# A helical minibinder against an archaeal Toprim domain

A leucine near the start of a target helix is the landmark of this site, with side chains from two binder helices gathered around it. The target is a Toprim domain-containing protein from Archaea, possibly just one domain of it, and the binder is an 84-residue minibinder. All structures and binding outcomes here are computed, and none is measured in an assay.

Target sequence: MPKHREKSSNNKVKKLSTRLREKEEKILKILEQLAQEATKGTPIIVEGKKDVETLKRLSIEGNIVQAKAGGKSFLDALSEAEKFEKEEVILLLDFDRRGRELMKRLKQSLEKAKIKPNITFWRELRSIIGKEVKDVEGLASYMETLKRRINNS

Starting binder: MKKINEELVEKIKKEMLKAYREGIEDGTKISLELALFPLRKDFKKLFGKEAFEEMKRAIEEGEFKSEEELREFIEKLVERAKKR

The two are predicted to dock like this:
């Protein structure tokens, strides 16, 4: 029985397809939970307009605040988020190094203001896709590519 | 005779001056904005809404070229508040 090449090849294709489906499933679960929080009215801070549009393409709508819109300061963005009067604010900035630094600084500012920062969705998404996707804007296209890879594997 | 909450004044000075020193390039403006946010309610209570907007504009326009200029700005607000 030719064990080496065919079994290894067949096993790798099966494992790759399974890994891609598991990855998609993890991301979709995170996005579903994020959508549930958005429906409750929990504010979500993103960087820009294209991130808002991407979240909408992913069926996530709600109190979404743009941190860098039209000359708006981070002070204005945090104040806007506070006006929704929720205990918690979801932070979903870029996944790259600058985004990580901003996440840390915004988290600290919210904590000092006695508002609970929620970085869970950002952290979980970044851990799965952070090497491939730099920002929320790129997430919808990534999901389309992932689905295509699954279907073609 | 108007008593001002000196403890709150010192907190605001400390946090804002710390933020100025910790500014990292493009971050001095951001650093000050993020320090001001948790202080916003105390700042407005102590100095008034108009003074808060003055501080926001000064940060946005990069008016603080040194820690001393920021300190002087706050001291002016303190003196203004004592006279009210």
């Amino acid at each position: 029985m030719p064990k080496h090449r065919e079994k290894s090849s067949n096993n790798k294709v099966k494992k790759l397809s399974t890994r891609l489906r598991e990855k998609e499933e993890k991301i979709l679960k995170i996005l579903e939970q994020l959508a549930q929080e958005a429906t409750k009215g929990t504010p979500i801070i993103v960087e820009g307009k294209k991130d808002v549009e991407t979240l909408k393409r992913l069926s996530i709508e709600g109190n979404i605040v743009q941190a860098k819109a039209g000359g708006k300061s981070f002070l204005d963005a945090l104040s806007e988020a506070e006006k929704f009067e929720k205990e918690e604010v979801i932070l979903l900035l870029d996944f790259d190094r600058r985004g990580r630094e901003l996440m840390k600084r915004l988290k600290q500012s919210l904590e000092k203001a006695k508002i609970k920062p929620n970085i869970t969705f950002w952290r979980e998404l970044r851990s799965i896709i952070g090497k491939e996707v730099k920002d929320v804007e790129g997430l919808a296209s990534y999901m389309e590519t992932l689905k295509r890879r699954i279907n073609n594997s | 005779m108007k008593k001002i909450n000196e403890e709150l004044v010192e907190k605001i000075k400390k946090e804002m001056l710390k933020a100025y020193r910790e500014g990292i390039e493009d971050g001095t403006k951001i650093s000050l904005e993020l320090a001001l946010f948790p202080l916003r309610k105390d700042f407005k209570k102590l100095f008034g809404k108009e003074a808060f907007e003055e501080m926001k504009r000064a940060i946005e326009e990069g008016e603080f070229k040194s820690e001393e200029e920021l300190r002087e700005f706050i001291e002016k607000l303190v003196e203004r508040a004592k006279k009210r």

That leucine is the target's Leu75. Beside it, Phe74, Leu78, Leu106 and Ala113 form a hydrophobic patch bordered by Asp76, Glu82, Arg105 and Lys112. Edited residues always belong to the binder, and their partners to the target. Each mutant is built on, and compared with, the incumbent, the best design so far.

## Helix 2 over the hydrophobic patch

The first mutant is L34N/F37D. Leu34 lies against the target's Arg105, Leu106 and Ser109, while Phe37 sits among Leu75, Leu78, Ser79, Glu82, Ala113 and Ile115. When modeled, the pair appears to impair binding severely. No reliable placement emerges, probably because polar groups cannot replace the buried hydrocarbon, though the edits cannot be judged separately.

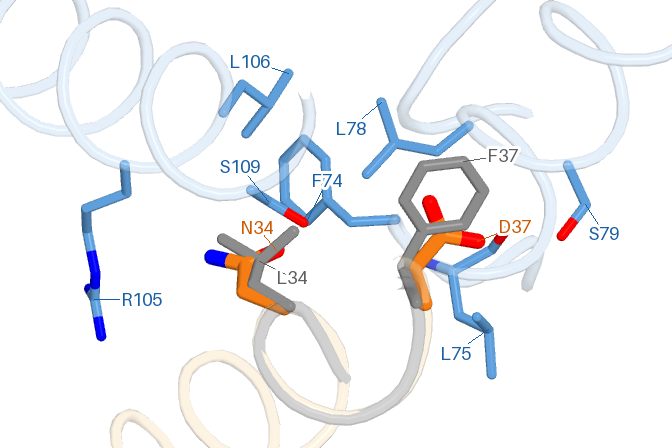
L34N/F37D laid onto the earlier pose near the target's Leu75, Leu78 and Leu106, with old side chains gray, new ones orange and target residues blue. In every panel, a dashed line is a polar contact in that particular model; some don't hold up in repeat predictions, and the text doesn't count them.

F37E changes only the ring that sits between the target's Leu78 and Ala113. Once it is introduced, the design is predicted to be a far weaker binder. Its position on the target becomes uncertain. Burying a carboxylate among leucines and beside Glu82 is likely to be costly.

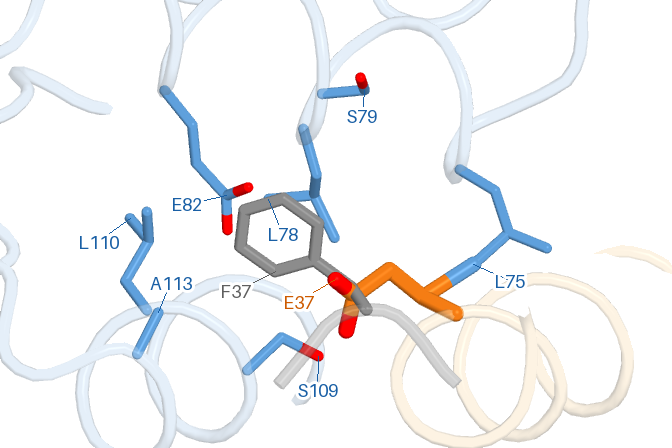
F37E with the target's Leu75, Leu78, Glu82 and Ala113.

In E33F/R40M, the outgoing Glu33 touches the target's Ser73 and Leu75 and hydrogen-bonds to the Phe74 backbone, and Arg40 forms a salt bridge with Glu82. As a result of these edits, predicted affinity decreases. Phe33 meets Gly71 and Leu75, Met40 meets Ser79, and the binder's Leu36 loses Leu75. Both polar links are gone, and either loss could matter.

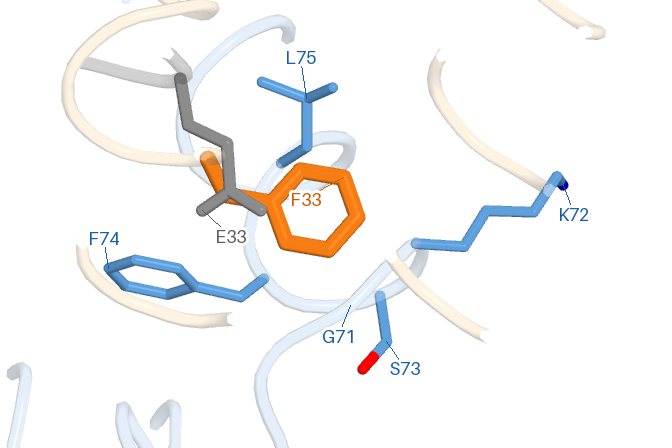
E33F with the target's Gly71, Ser73, Phe74 and Leu75.

## Helix 1 and the face of helix 2

K18E reverses a charge on helix 1, where Lys18 has no lasting target contact. If it were made, binding would be expected to stay about the same. Glu18 also finds no partner, which probably explains the indifference, and the incumbent stays.

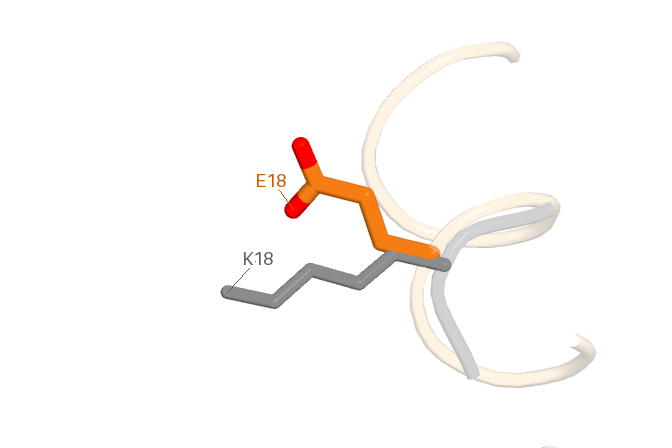
K18E, with no target residue close enough to be drawn.

L34E/L36G replaces Leu34, which rests on the target's Arg105, Leu106 and Ser109, and Leu36, which leans on Leu75. The modeled interface afterward is plausibly much less stable. The binder has no dependable pose. Both edits remove hydrophobic surface, and glycine may also loosen the helix.

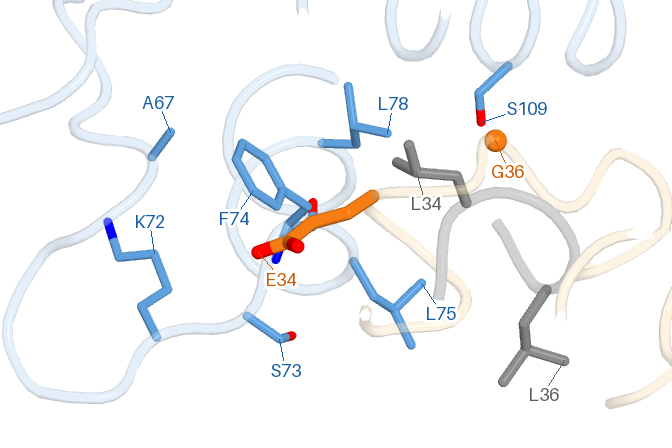
L34E/L36G laid onto the earlier pose near the target's Phe74, Leu75 and Ser109.

D26T acts on helix 1, where Asp26 forms a salt bridge with the target's Arg98. With this variant, the binder is predicted to bind more tightly. Thr26 gives up the bridge and hydrogen-bonds to Arg105. A small neutral side chain may suit this edge, being cheaper than a carboxylate to shield from water. D26T is carried forward in the new incumbent.

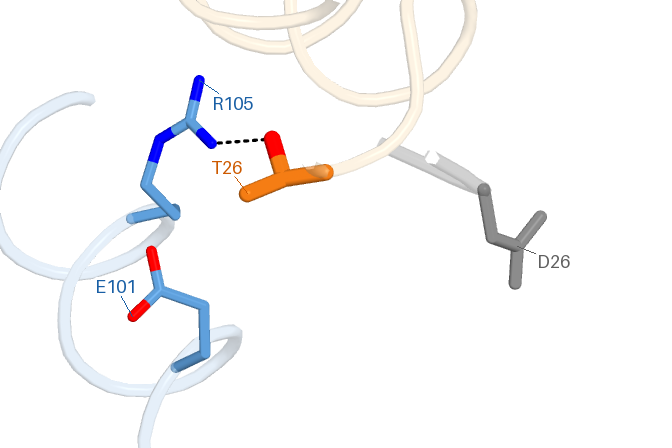
D26T, with the old binder laid onto the new pose, near the target's Glu101 and Arg105.

## Around Phe74 and Leu75

E33A/E60D shortens two glutamates: Glu33, which touches the target's Ser73 and bonds to the Phe74 backbone, and Glu60 on helix 3, which grazes Gly71 and Ser73. In the model, this appears to impair binding. Ala33 only brushes Phe74 and Leu75, and Asp60 lies near the like-charged Asp76. The missing hydrogen bond, the repulsion or both could be responsible.

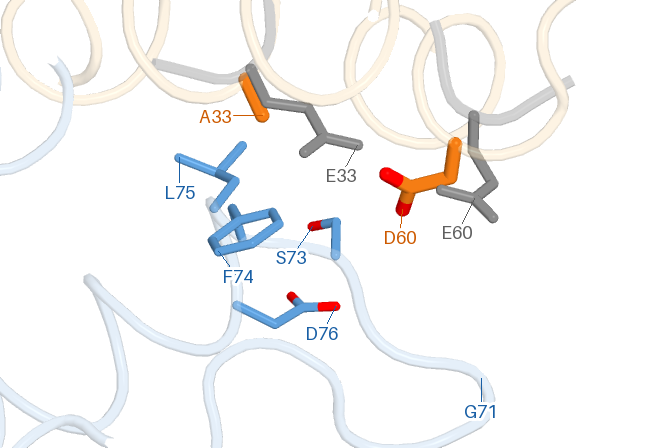
E33A/E60D with the target's Ser73, Phe74, Leu75 and Asp76.

F37V puts a small hydrophobic residue in place of the ring that contacts the target's Leu75, Leu78, Ser79, Ala113 and Ile115. Once it is introduced, the binder is computed to be much weaker. Val37 reaches only Leu75 and Leu78. Hydrophobicity alone seems insufficient, as valine is too short to span the pocket.

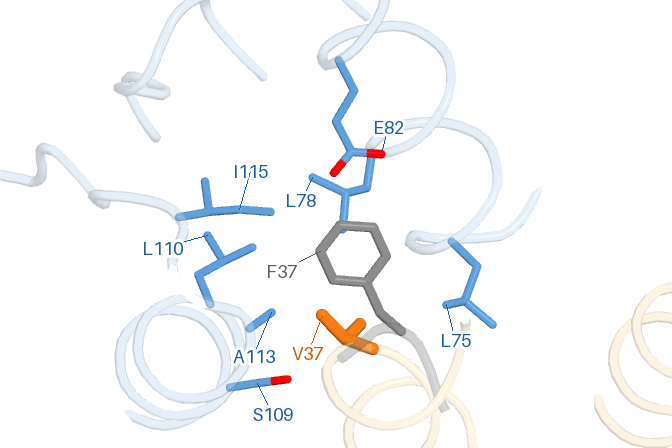
F37V with the target's Leu75, Leu78, Ala113 and Ile115.

S31T/L36E alters Ser31, in glancing contact with the target's Arg105, and Leu36, which covers part of Leu75. As a result, predicted affinity falls sharply. No trustworthy complex forms. A charge against Leu75 is the likelier cause, but the milder threonine edit is not tested alone.

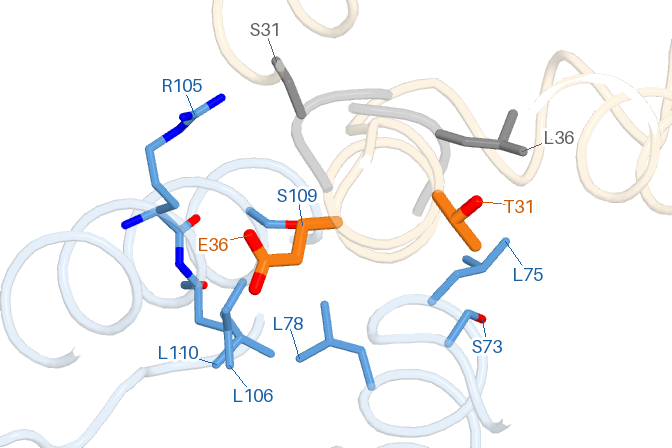
S31T/L36E laid onto the earlier pose near the target's Leu75 and Arg105.

I30K/F37Y changes Ile30, which lies on the target's Phe74 and Leu102, and adds a hydroxyl to Phe37 in its pocket between Leu78 and Ala113. If both were made, predicted binding would be badly compromised. Lys30 keeps Phe74 but approaches the positive Arg98. Tyr37 hydrogen-bonds to Glu82 and loses Ile115. The new bond evidently does not offset the repulsion or a poorer fit, whichever dominates.

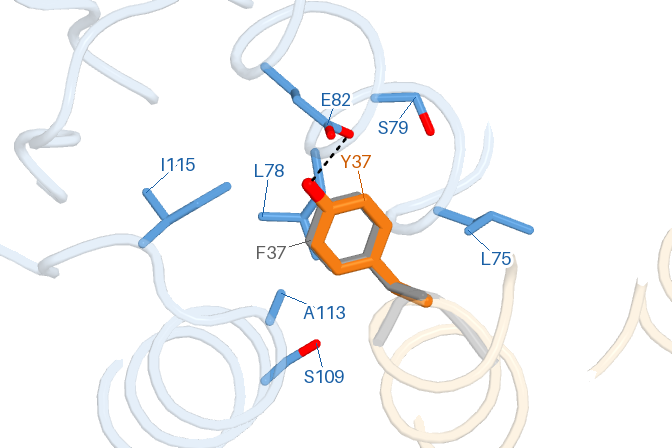
F37Y with the target's Leu75, Leu78, Glu82 and Ala113.

## The rim and the outer surface

Y20V/R40S replaces Tyr20, which has no regular target partner, and Arg40, which pairs with the target's Glu82. The modeled interface after these edits is plausibly more stable. Val20 stays clear of the target and Ser40 just skims Leu75, while the binder's Phe37 gains Leu110 and its Ile30 loses Leu102. A smaller neighbor may let the ring settle better, though neither edit is isolated. Both pass into the new incumbent.

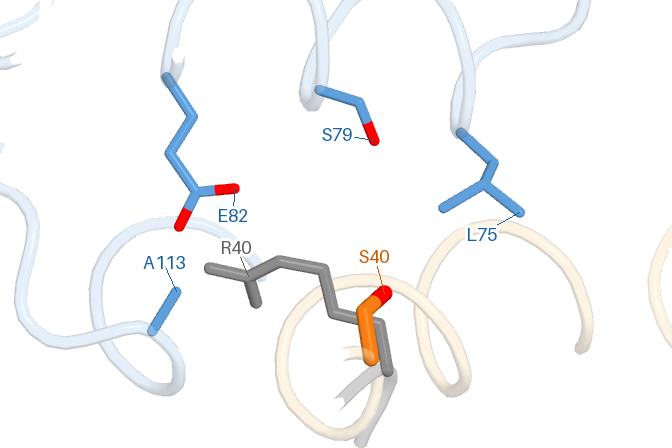
R40S with the target's Leu75, Ser79 and Glu82.

E25K/L70V edits helices 1 and 4, where neither old residue makes steady contact with the target. With this variant, the binder is predicted to bind about as before. The new residues also stay out of the interface. Elsewhere, the binder's Lys18 nears the target's Lys112 and its Glu33 gains Leu75, with no evident net effect. The incumbent is kept.

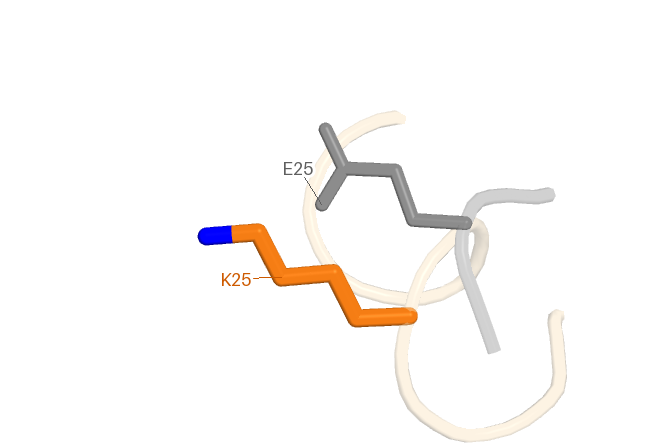
E25K, with the old binder laid onto the new pose and no target residue near enough to draw.

## Where helices 2 and 3 meet the target

F37K/F52D removes Phe37, now touching the target's Leu75, Leu78, Ser79, Glu82, Ser109, Leu110 and Ala113, and Phe52, which grazes Leu75 from helix 3. When modeled, the pair appears to impair binding greatly. The binder cannot be placed with confidence. Lysine is probably ill suited to the pocket, and Asp52 may also unsettle the binder's fold.

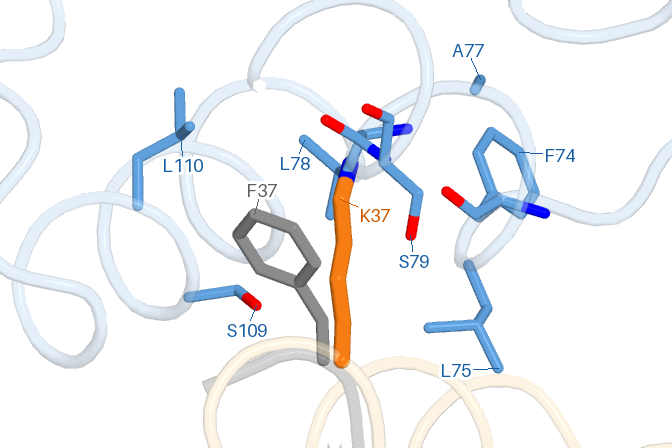
F37K laid onto the earlier pose near the target's Leu75, Leu78 and Leu110.

E33F returns alone, replacing the glutamate that touches the target's Ser73 and bonds to the Phe74 backbone. Once it is introduced, the design is predicted to be a far weaker binder. The ring spreads over Gly70, Gly71, Phe74 and Leu75, but the binder's Leu36 loses Leu75, and its Phe37 loses Ser79 and Glu82. As with alanine, the hydrogen bond is gone, and the added bulk may also shift helix 2.

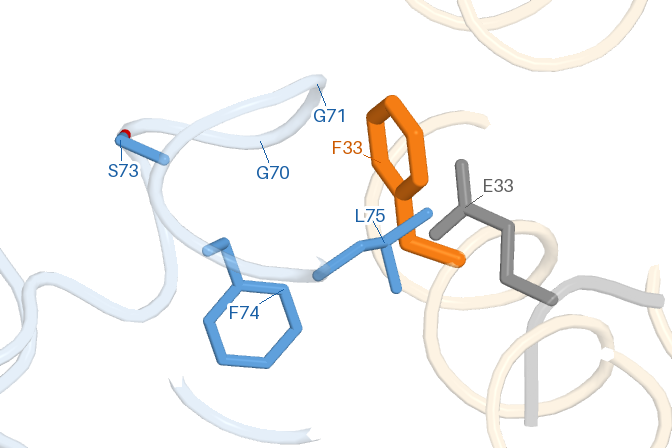
E33F with the target's Gly70, Gly71, Phe74 and Leu75.

K56Y/E60L changes Lys56, which lies along the target's Leu75 and forms a salt bridge with Asp76, and Glu60, now without a steady partner. As a result, computed affinity drops steeply. Tyr56 keeps Leu75 but loses the bridge, Leu60 finds no partner, and the binder's Leu36 slips off Leu75. Lysine likely fits because it offers both a hydrocarbon stem and a charged tip, though Leu60 may share the blame.

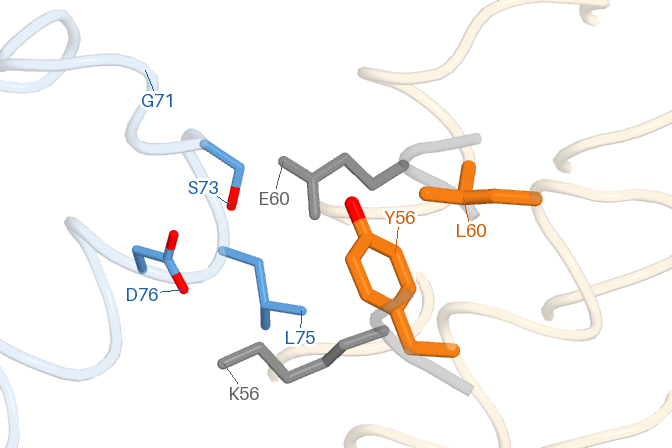
K56Y/E60L with the target's Ser73, Leu75 and Asp76.

F37V is repeated on the current incumbent, whose ring reaches from the target's Leu75 across to Leu110 and Ala113. If it were made, binding would again be expected to suffer heavily. This time no credible pose remains, which supports the idea that valine underfills the pocket.

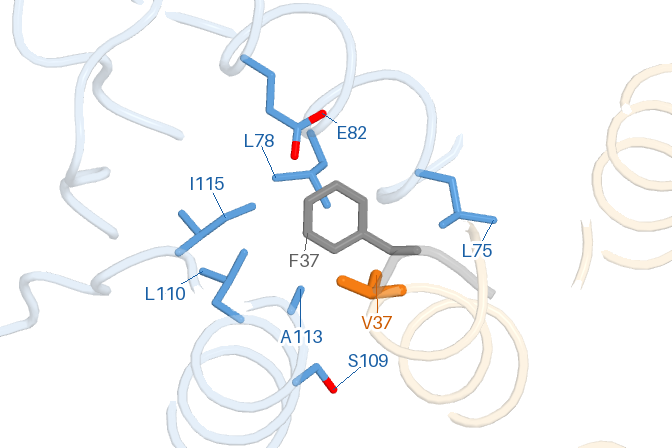
F37V with the target's Leu75, Leu78, Leu110 and Ala113.

F37M/K56N replaces that same pocket-filling ring along with Lys56, the partner of the target's Leu75 and Asp76. The predicted interface is plausibly far less stable. The binder's placement is again unresolved. Flexible methionine may imitate a flat ring poorly, and asparagine cannot form the salt bridge, so either edit could contribute.

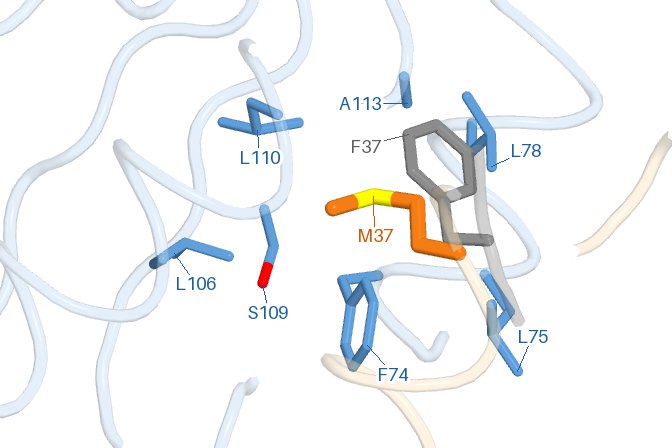
F37M with the target's Leu75, Leu78, Leu110 and Ala113.

## The whole interface

The best design overall is the start plus Y20V/D26T/R40S. It is predicted to bind far better than the starting binder, with a confidently modeled interface.

Final binder: MKKINEELVEKIKKEMLKAVREGIETGTKISLELALFPLSKDFKKLFGKEAFEEMKRAIEEGEFKSEEELREFIEKLVERAKKR

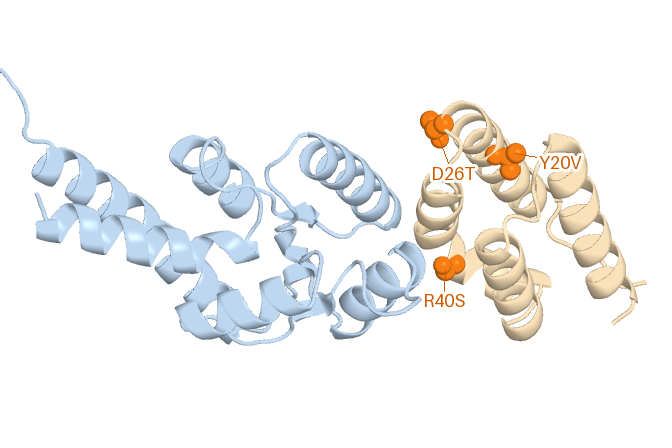
The final complex, with the target pale blue, the binder pale orange and side chains that differ from the start as orange spheres.

## What the target wants

The predictions favor a hydrophobic face on binder helix 2, centered on Phe37 in the pocket formed by the target's Leu75, Leu78, Leu110 and Ala113. Glutamate and valine each lower predicted binding there on their own, and no mutant that replaces the ring matches its incumbent. Around it, Ile30 covers the target's Phe74, Leu34 meets Leu106 and bonds through its backbone to Ser109, Leu36 covers Leu75, and Pro38 rests on Lys112 and Ala113. Nonpolar side chains appear to suit these positions, although the evidence at 30, 34 and 36 comes from paired edits and Pro38 is never varied.

At the edge, the predictions favor the binder's Glu33 for its hydrogen bond to the target's Phe74 backbone and, less certainly, Lys56 for its bridge to Asp76. Small neutral residues do well at 26 and, alongside Val20, at 40, so not every rim salt bridge is worth keeping. The Thr26 bond to Arg105 does not persist in the final model and may not be the reason for that predicted gain.

The changes to avoid are charge in the hydrophobic patch, a smaller side chain at binder position 37, a bulky ring at 33 and, probably, like charges near the target's Asp76 or Arg98.